# Minibinder mutants against a DUF427 domain-containing protein

The target is a bacterial DUF427 domain-containing protein.

Target sequence: MSDKSHKATAYLDDKVIAKTDAAVFLEGNYYFPKEDVSLDYFGESSRTYTCPWKGLANYKHLQVDGKVVEDAAWTYQAPSKAAEEITGHIAFDQSLGIRVVAEA

Starting minibinder sequence: SFAHLSPAEQMERAQFAARMIYEHPGELSREELIRYIREYIELIRLQGAPNPYVRYRERMLRAVEAMQ

Computed backbone of the complex, before any changes:
């Protein structure tokens, strides 16, 4: 099993919100390259979280077809060296109705 | 409980726990590692960690507990 590149698709209901051949799996989450995310569906959130290991995460809201999922995604723009491979990548909170399907 | 600490104190304690877990695990007994992982989970919950982050650490804790 490789931890470097994964095929992954993220869904809200039946809508594809991201699809990539190059997701990075880190600490239980698939991180999608920014260019592979349907960013028109996302808005900036004022929510942050500072991971004690990786650093500051910024959140995004997801809005698709009138449905809003607040703080649905996060990204690290300047992570610690241990997490440099996910710089600018986007991960999704699967507890909020977002499904991530990945090929092992 | 760490709920009475300021957010800055909570972060400092969480950073220390993370360093012990990730940078110095070979210097810890199994029981010490379990304690730091439990502390880390409580602290990141207080700091608003996303659910997948919390769940990953809970899985880590259960794996270490099962290594007896």
């Amino acid at each position: 099993m490789s931890d470097k590149s994964h095929k992954a698709t993220a869904y809200l209901d039946d809508k594809v919100i991201a699809k990539t051949d190059a997701a990075v799996f880190l600490e239980g989450n698939y991180y999608f390259p920014k260019e592979d995310v349907s960013l028109d569906y996302f808005g900036e959130s004022s929510r942050t979280y500072t991971c004690p290991w990786k650093g500051l995460a910024n959140y995004k809201h997801l809005q698709v077809d009138g449905k809003v999922v607040e703080d649905a995604a996060w990204t690290y723009q300047a992570p610690s060296k241990a997490a440099e491979e996910i710089t600018g990548h986007i991960a999704f909170d699967q507890s909020l109705g977002i499904r991530v399907v990945a090929e092992a | 409980s760490f709920a009475h600490l300021s957010p800055a104190e909570q972060m400092e304690r969480a950073q220390f726990a993370a360093r012990m877990i990730y940078e110095h695990p070979g210097e810890l007994s199994r029981e010490e590692l379990i304690r730091y992982i439990r502390e880390y989970i409580e602290l990141i919950r207080l700091q608003g960690a996303p659910n997948p982050y919390v769940r990953y650490r809970e899985r880590m804790l259960r794996a270490v507990e099962a290594m007896q």

All structures and effects on binding described here are computed, and would have to be confirmed by experiment.

## Tyr53 to Arg and Arg55 to Ala

Replacing Tyr53 with Arg and Arg55 with Ala, both in the binder's third helix, gives a far poorer predicted binder than the starting design. Originally, Tyr53 rests against target Cys51 and Lys54, while Arg55 only grazes target Ser95. The mutant cannot be placed reliably on the target, so its contacts are unknown. A positive charge beside target Lys54 is a plausible liability, but this mutant alone cannot separate the two replacements.

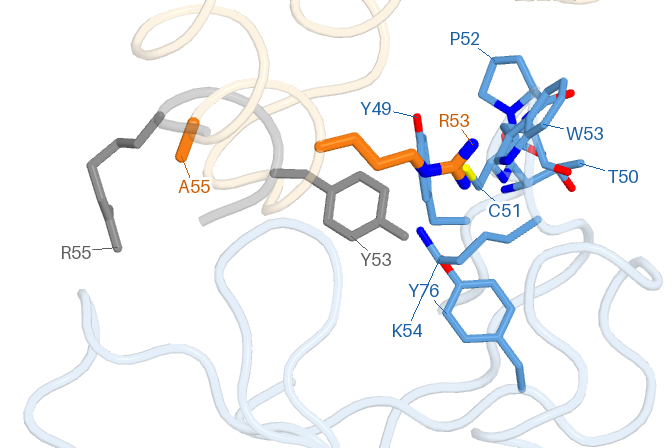
Tyr53 to Arg and Arg55 to Ala, laid onto the earlier design's pose near target Cys51, Trp53 and Lys54, with old side chains gray, new ones orange and target residues blue. Only one of the repeated predictions is pictured each time, with dashes for its possible hydrogen bonds; the text goes by what most predictions agree on, which may be fewer bonds.

## Tyr53 to Arg

On its own, Tyr53 to Arg is computed to be unfavorable relative to the starting design. The binding mode is again uncertain. Arginine may suit this spot poorly because it removes the ring lying against target Cys51 and brings like charge toward target Lys54. The drop is smaller than for the double mutant, hinting that Arg55 to Ala adds a cost, although both models are doubtful.

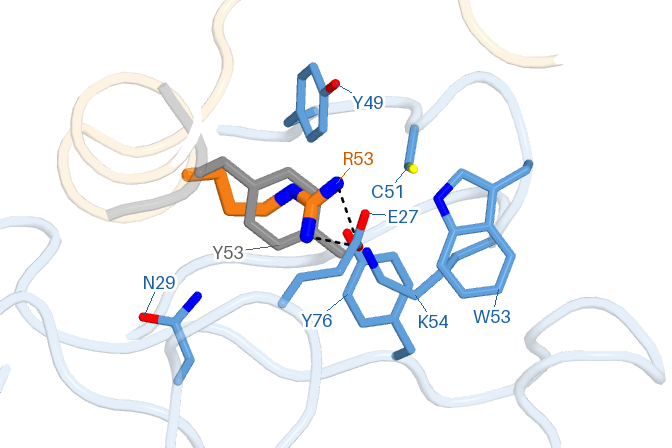
Tyr53 to Arg, shown with target Tyr49, Cys51, Trp53 and Lys54.

## Asn51 to Leu and Tyr53 to Met

With Asn51 replaced by Leu and Tyr53 by Met, predicted affinity rises above that of the starting design. Position 51, at the start of the third helix, makes only marginal contact with target Ser95 as either residue. At position 53, the tyrosine's contacts with target Cys51 and Lys54 give way to methionine packing against target Tyr49 and Trp74. A flexible, uncharged side chain may fit these aromatic strand residues well, though the gain cannot be assigned to either replacement alone. Both are carried forward in what is now the best design so far.

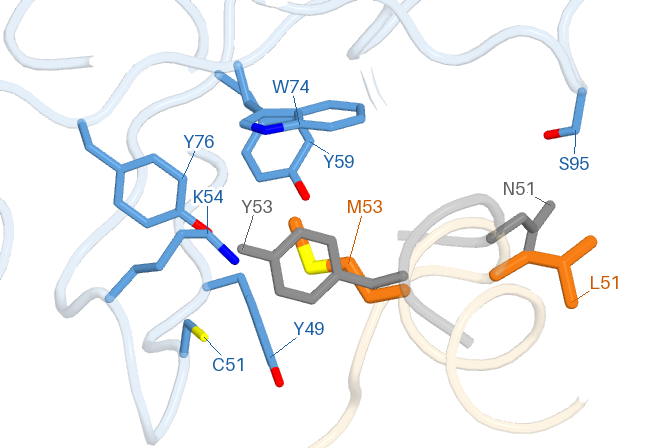
Asn51 to Leu and Tyr53 to Met, shown with target Tyr49, Cys51, Lys54, Trp74 and Ser95.

## Leu51 to Ala

The Leu51 to Ala mutant is predicted to bind worse than the best design so far. Leucine brushes target Ser95, and alanine brushes both Asp93 and Ser95, so the local change is modest. Farther away, binder Ala18 loses its contact with target Trp53, and binder Arg57 no longer lies close to target Lys54. These shifts suggest that leucine helps set how the binder sits. Leu51 is retained.

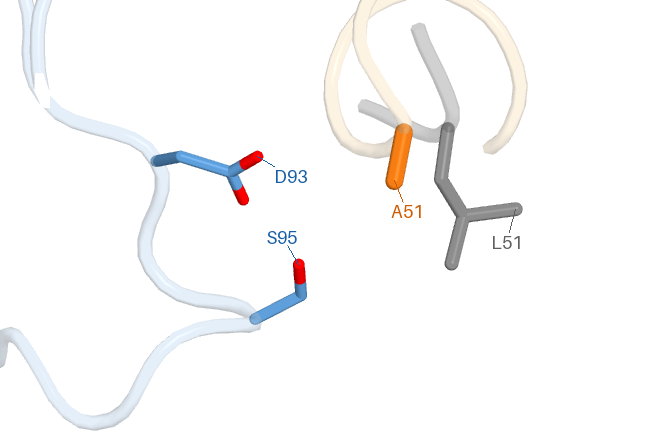
Leu51 to Ala, shown with target Asp93 and Ser95.

## Tyr56 to Phe

Tyr56 to Phe, in the third helix, is predicted to be tolerated, with essentially no change from the best design so far. Both rings lie against target Glu27 and Gly28. Because glycine has no side chain, it leaves the loop backbone open to a flat ring, and the tyrosine hydroxyl appears to add little. With no gain from the replacement, Tyr56 stays.

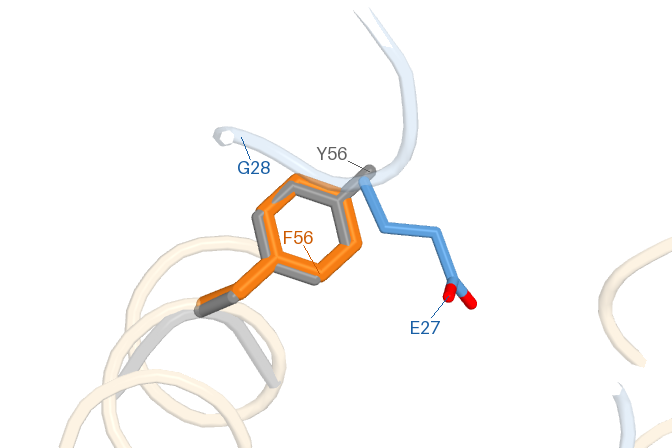
Tyr56 to Phe, shown with target Glu27 and Gly28.

## Tyr40 to Arg and Leu51 to Met

Predicted affinity falls steeply from the best design so far when Tyr40 becomes Arg and Leu51 becomes Met. Tyr40, in the second helix, packs against target Pro52, whereas arginine forms a salt bridge with target Glu27 instead. Met51 lacks even the leucine's light contact with target Ser95. Aromatic rings pack well against proline, and an exposed ion pair may be poor compensation for losing that contact. Either replacement could contribute, and neither is kept.

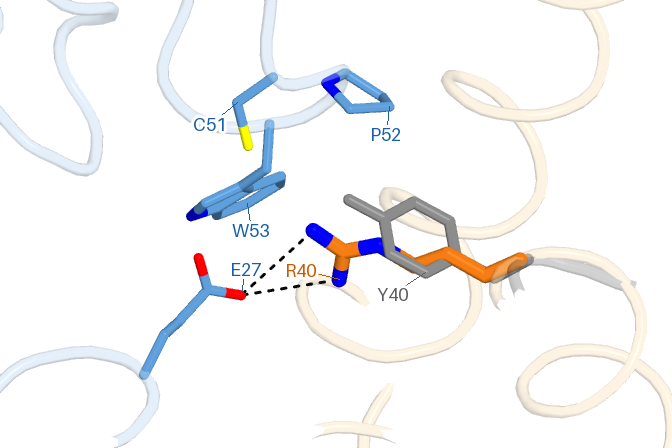
Tyr40 to Arg, shown with target Glu27, Cys51, Pro52 and Trp53.

## Gln15 to Trp and Ala49 to Glu

The combination of Gln15 to Trp and Ala49 to Glu is predicted to be severely damaging to the best design so far. Gln15, in the first helix, contacts target Pro52, and Ala49, in the loop before the third helix, lies against target Tyr49. No dependable pose emerges for the mutant. Tryptophan might crowd the proline, or glutamate might force a charge against the tyrosine ring, but these possibilities cannot be distinguished. Both replacements are discarded.

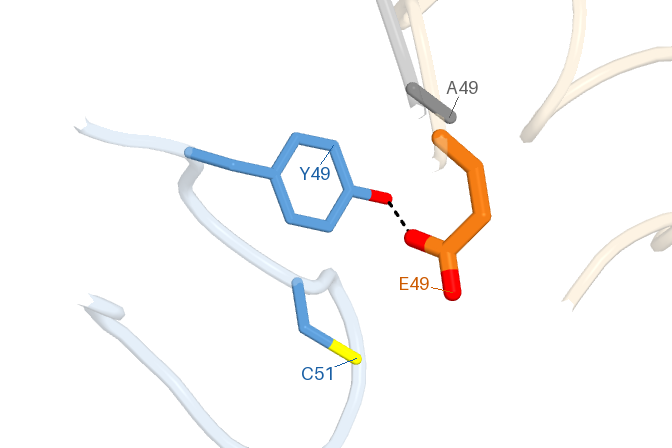
Ala49 to Glu, shown with target Tyr49 and Cys51.

## Glu23 to Met

Replacing Glu23 with Met yields a poorer predicted binder than the best design so far. The glutamate, late in the first helix, leans on target Trp53, while methionine makes no persistent contact with the target. Binder Arg57 also loses its proximity to target Lys54, without a net benefit. Added hydrophobicity seems to be of little use when the side chain does not settle on the target, and Glu23 remains.

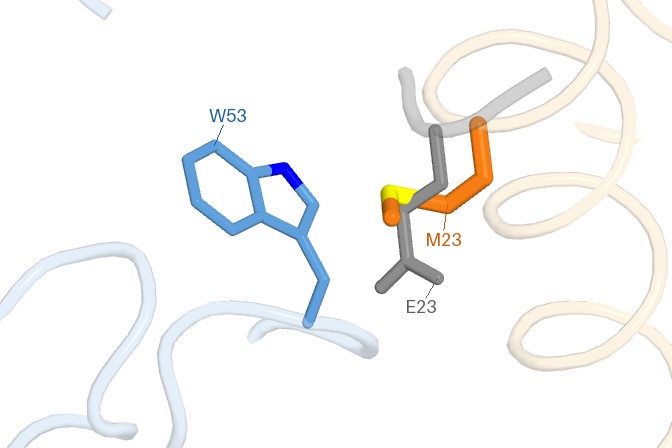
Glu23 to Met, shown with target Trp53.

## Tyr56 to Lys

Tyr56 to Lys is computed to be highly unfavorable compared with the best design so far. The lysine donates a hydrogen bond to target Asn29 but abandons the ring's packing on target Glu27 and Gly28. Binder Tyr22 meanwhile gains packing against Glu27. Since phenylalanine is tolerated here, the likely cause is the exchange of a flat, neutral surface for a flexible, charged chain. The replacement is not adopted.

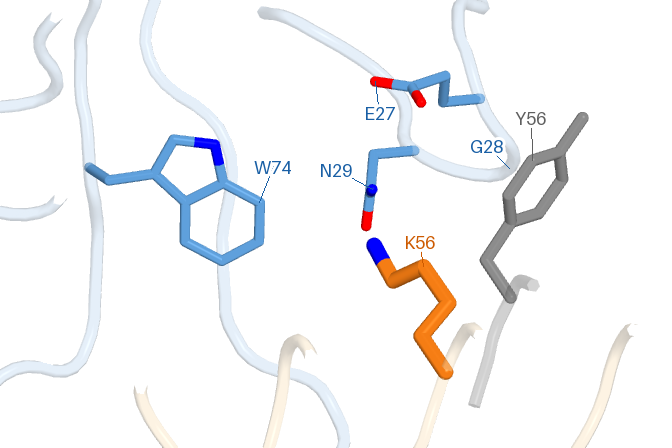
Tyr56 to Lys, shown with target Glu27, Gly28, Asn29 and Trp74.

## Tyr22 to Trp and Tyr56 to Arg

A mutant carrying Tyr22 to Trp and Tyr56 to Arg is predicted to bind much worse than the best design so far. Before the replacements, Tyr22 in the first helix hydrogen-bonds to target Glu27 and contacts target Trp53, while Tyr56 covers target Glu27 and Gly28. The mutant's placement is too uncertain to interpret. The outcome resembles that of lysine at position 56, but the bulkier Trp22 may also matter. Both tyrosines stay in place.

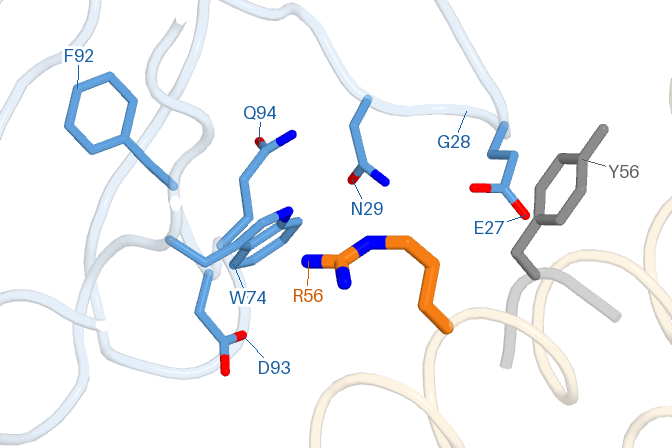
Tyr56 to Arg, shown with target Glu27, Gly28, Asn29 and Trp74.

## Glu23 to Pro

When Glu23 is replaced by Pro, predicted affinity falls far below that of the best design so far. Glutamate contacts target Trp53, but the proline mutant has no trustworthy pose for comparison. Proline lacks a backbone amide hydrogen and restricts backbone geometry, so it may distort this end of the first helix. That could explain why it costs more than methionine. Glu23 is again retained.

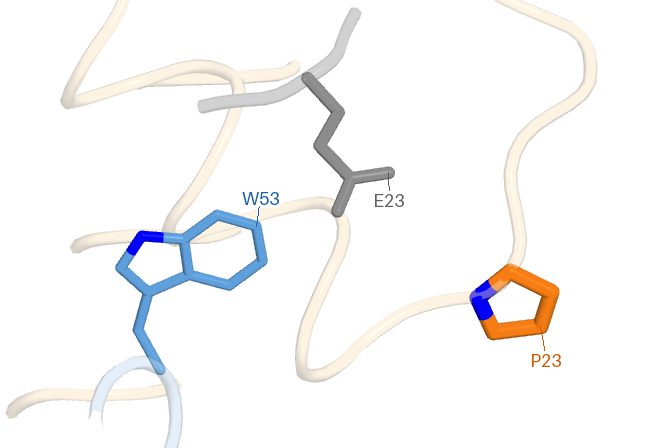
Glu23 to Pro, laid onto the earlier design's pose beside target Trp53.

## Arg57 to Trp

Arg57 to Trp, in the third helix, is predicted to be advantageous over the best design so far. Arginine forms a salt bridge with target Glu27 but also sits near the positively charged target Lys54. Tryptophan has neither interaction and only skims Glu27. Nearby, binder Pro50 gains contact with target Trp74, and binder Met53 shifts from Trp74 to Glu27. Relief of charge repulsion, together with this repacking, may outweigh the lost salt bridge. Trp57 is carried forward.

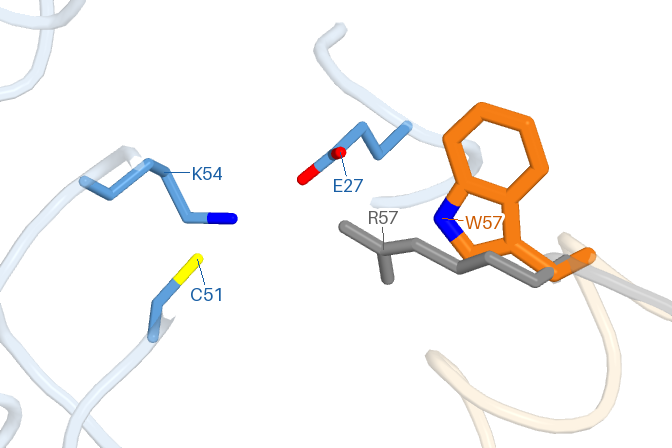
Arg57 to Trp, shown with target Glu27, Cys51 and Lys54.

## Tyr22 to Leu

The Tyr22 to Leu mutant is a better predicted binder than the best design so far, which now contains Trp57. Leucine preserves the packing on target Trp53 but gives up the tyrosine's hydrogen bond and packing with target Glu27. Binder Trp57 takes over both roles. The smaller side chain probably leaves room for the indole to engage the glutamate, so the benefit may depend on having tryptophan at position 57. Leu22 is carried forward.

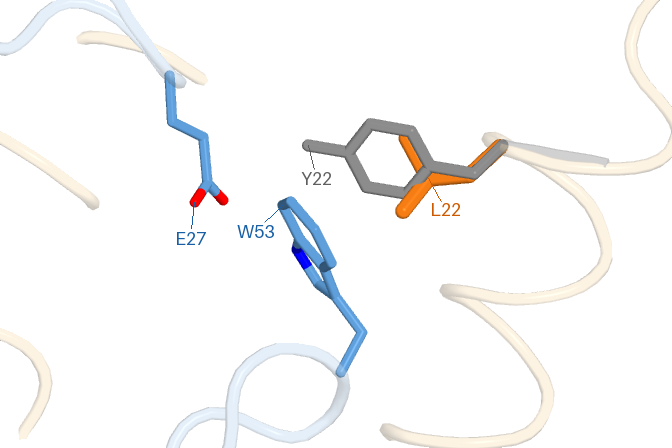
Tyr22 to Leu, shown with target Glu27 and Trp53.

## Pro50 to Trp

Changing Pro50 to Trp, in the loop before the third helix, is computed to be strongly unfavorable against the best design so far. Proline packs against target Tyr49 and Trp74, and tryptophan contacts both while also reaching target Tyr59. However, the backbone hydrogen bond from binder Gly48 to target Arg47 disappears, as does the packing that binder Leu51 by now makes on target Ser95. The compact, rigid proline likely holds the loop in a shape that supports these neighbors, and it is kept.

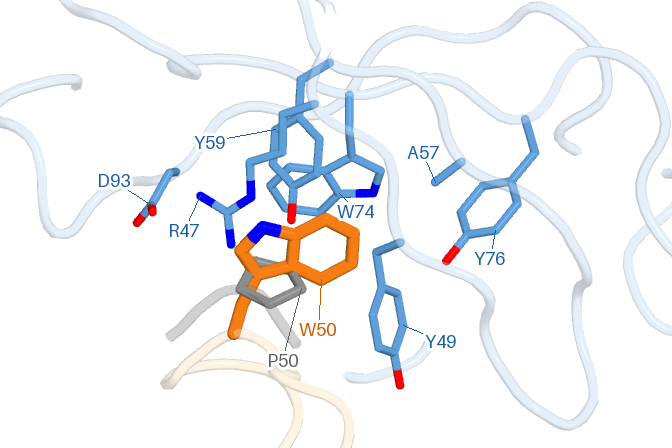
Pro50 to Trp, shown with target Arg47, Tyr49, Tyr59 and Trp74.

## Tyr56 to Arg

Introduced alone into the best design so far, Tyr56 to Arg gives a much poorer predicted binder. Arginine still lies against target Glu27 and Gly28, but binder Pro50 loses target Trp74 and binder Leu51 loses target Ser95. Taken with the phenylalanine and lysine mutants, this suggests that an aromatic ring here seats the third helix in a way that a long cationic chain cannot, even beside a glutamate. Tyr56 is retained.

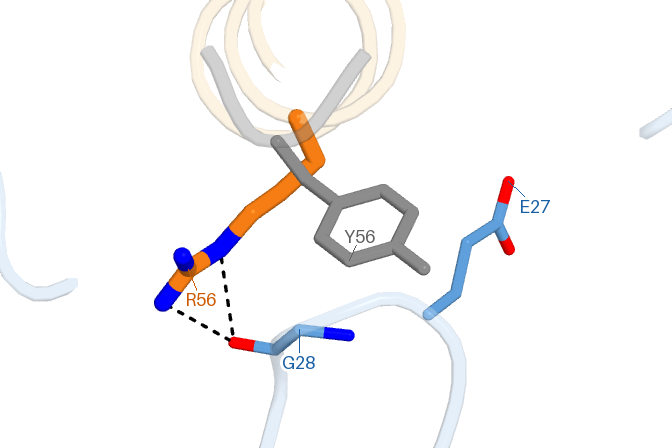
Tyr56 to Arg, shown with target Glu27 and Gly28.

## Ile44 to Leu

Ile44 to Leu, in the second helix, is predicted to be very damaging relative to the best design so far. Isoleucine packs against target Pro52, whereas leucine only grazes Pro52 and Tyr49 of the target. Binder Leu51 also loses its packing on target Ser95. The two side chains are isomers, so the penalty probably reflects shape, with branching next to the backbone fitting this site more closely. Ile44 stays.

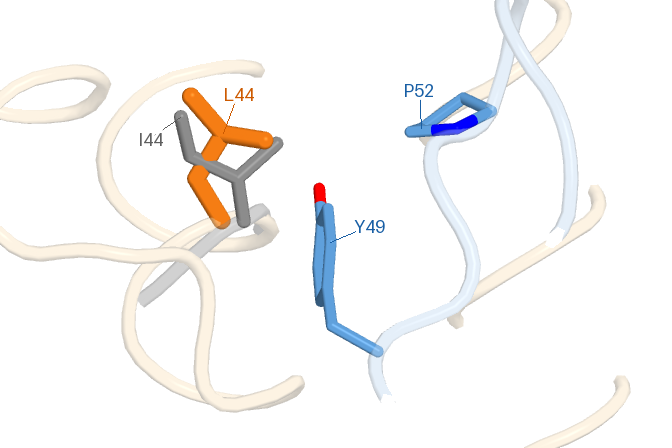
Ile44 to Leu, shown with target Tyr49 and Pro52.

## The best design and what the target favors

The best design overall carries Tyr22 to Leu, Asn51 to Leu, Tyr53 to Met and Arg57 to Trp. It is predicted to bind far better than the starting design, and its interface is modelled with confidence.

Final minibinder sequence: SFAHLSPAEQMERAQFAARMILEHPGELSREELIRYIREYIELIRLQGAPLPMVRYWERMLRAVEAMQ

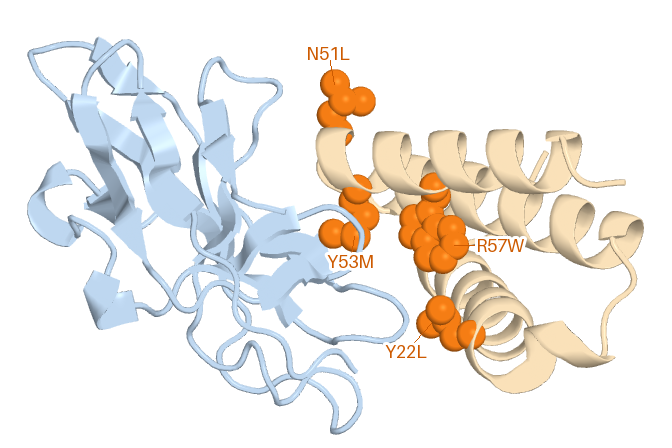
The whole final complex, with the target pale blue, the binder pale orange and the side chains that differ from the start as orange spheres.

The predictions favor close, mostly nonpolar packing around target Pro52 and Trp53. Binder Met11, Ala14, Gln15, Tyr40 and Ile44 surround the proline, with the shape of Ile44 especially important, while Ala18 and Leu22 meet the tryptophan. Binder Glu23 is preferred to methionine or proline, although it makes no steady target contact in the final model.

At target Glu27 and Gly28, the predictions favor uncharged side chains: tyrosine or phenylalanine at binder position 56, a hydrogen-bonding tryptophan at 57 with leucine leaving it room at 22, and methionine at 53. Along target Arg47, Tyr49 and Trp74, they favor a compact binder loop of Gly48, Ala49 and Pro50, followed by Leu51 against target Ser95 and binder Pro52 against target Asp93.

The models argue against positive charge at binder positions 53, 56 and 57, despite the nearby target glutamate, and against a bulky ring at 50 or alanine at 51. A new hydrogen bond, salt bridge or aromatic contact is not expected to help if it comes at the expense of the surrounding fit.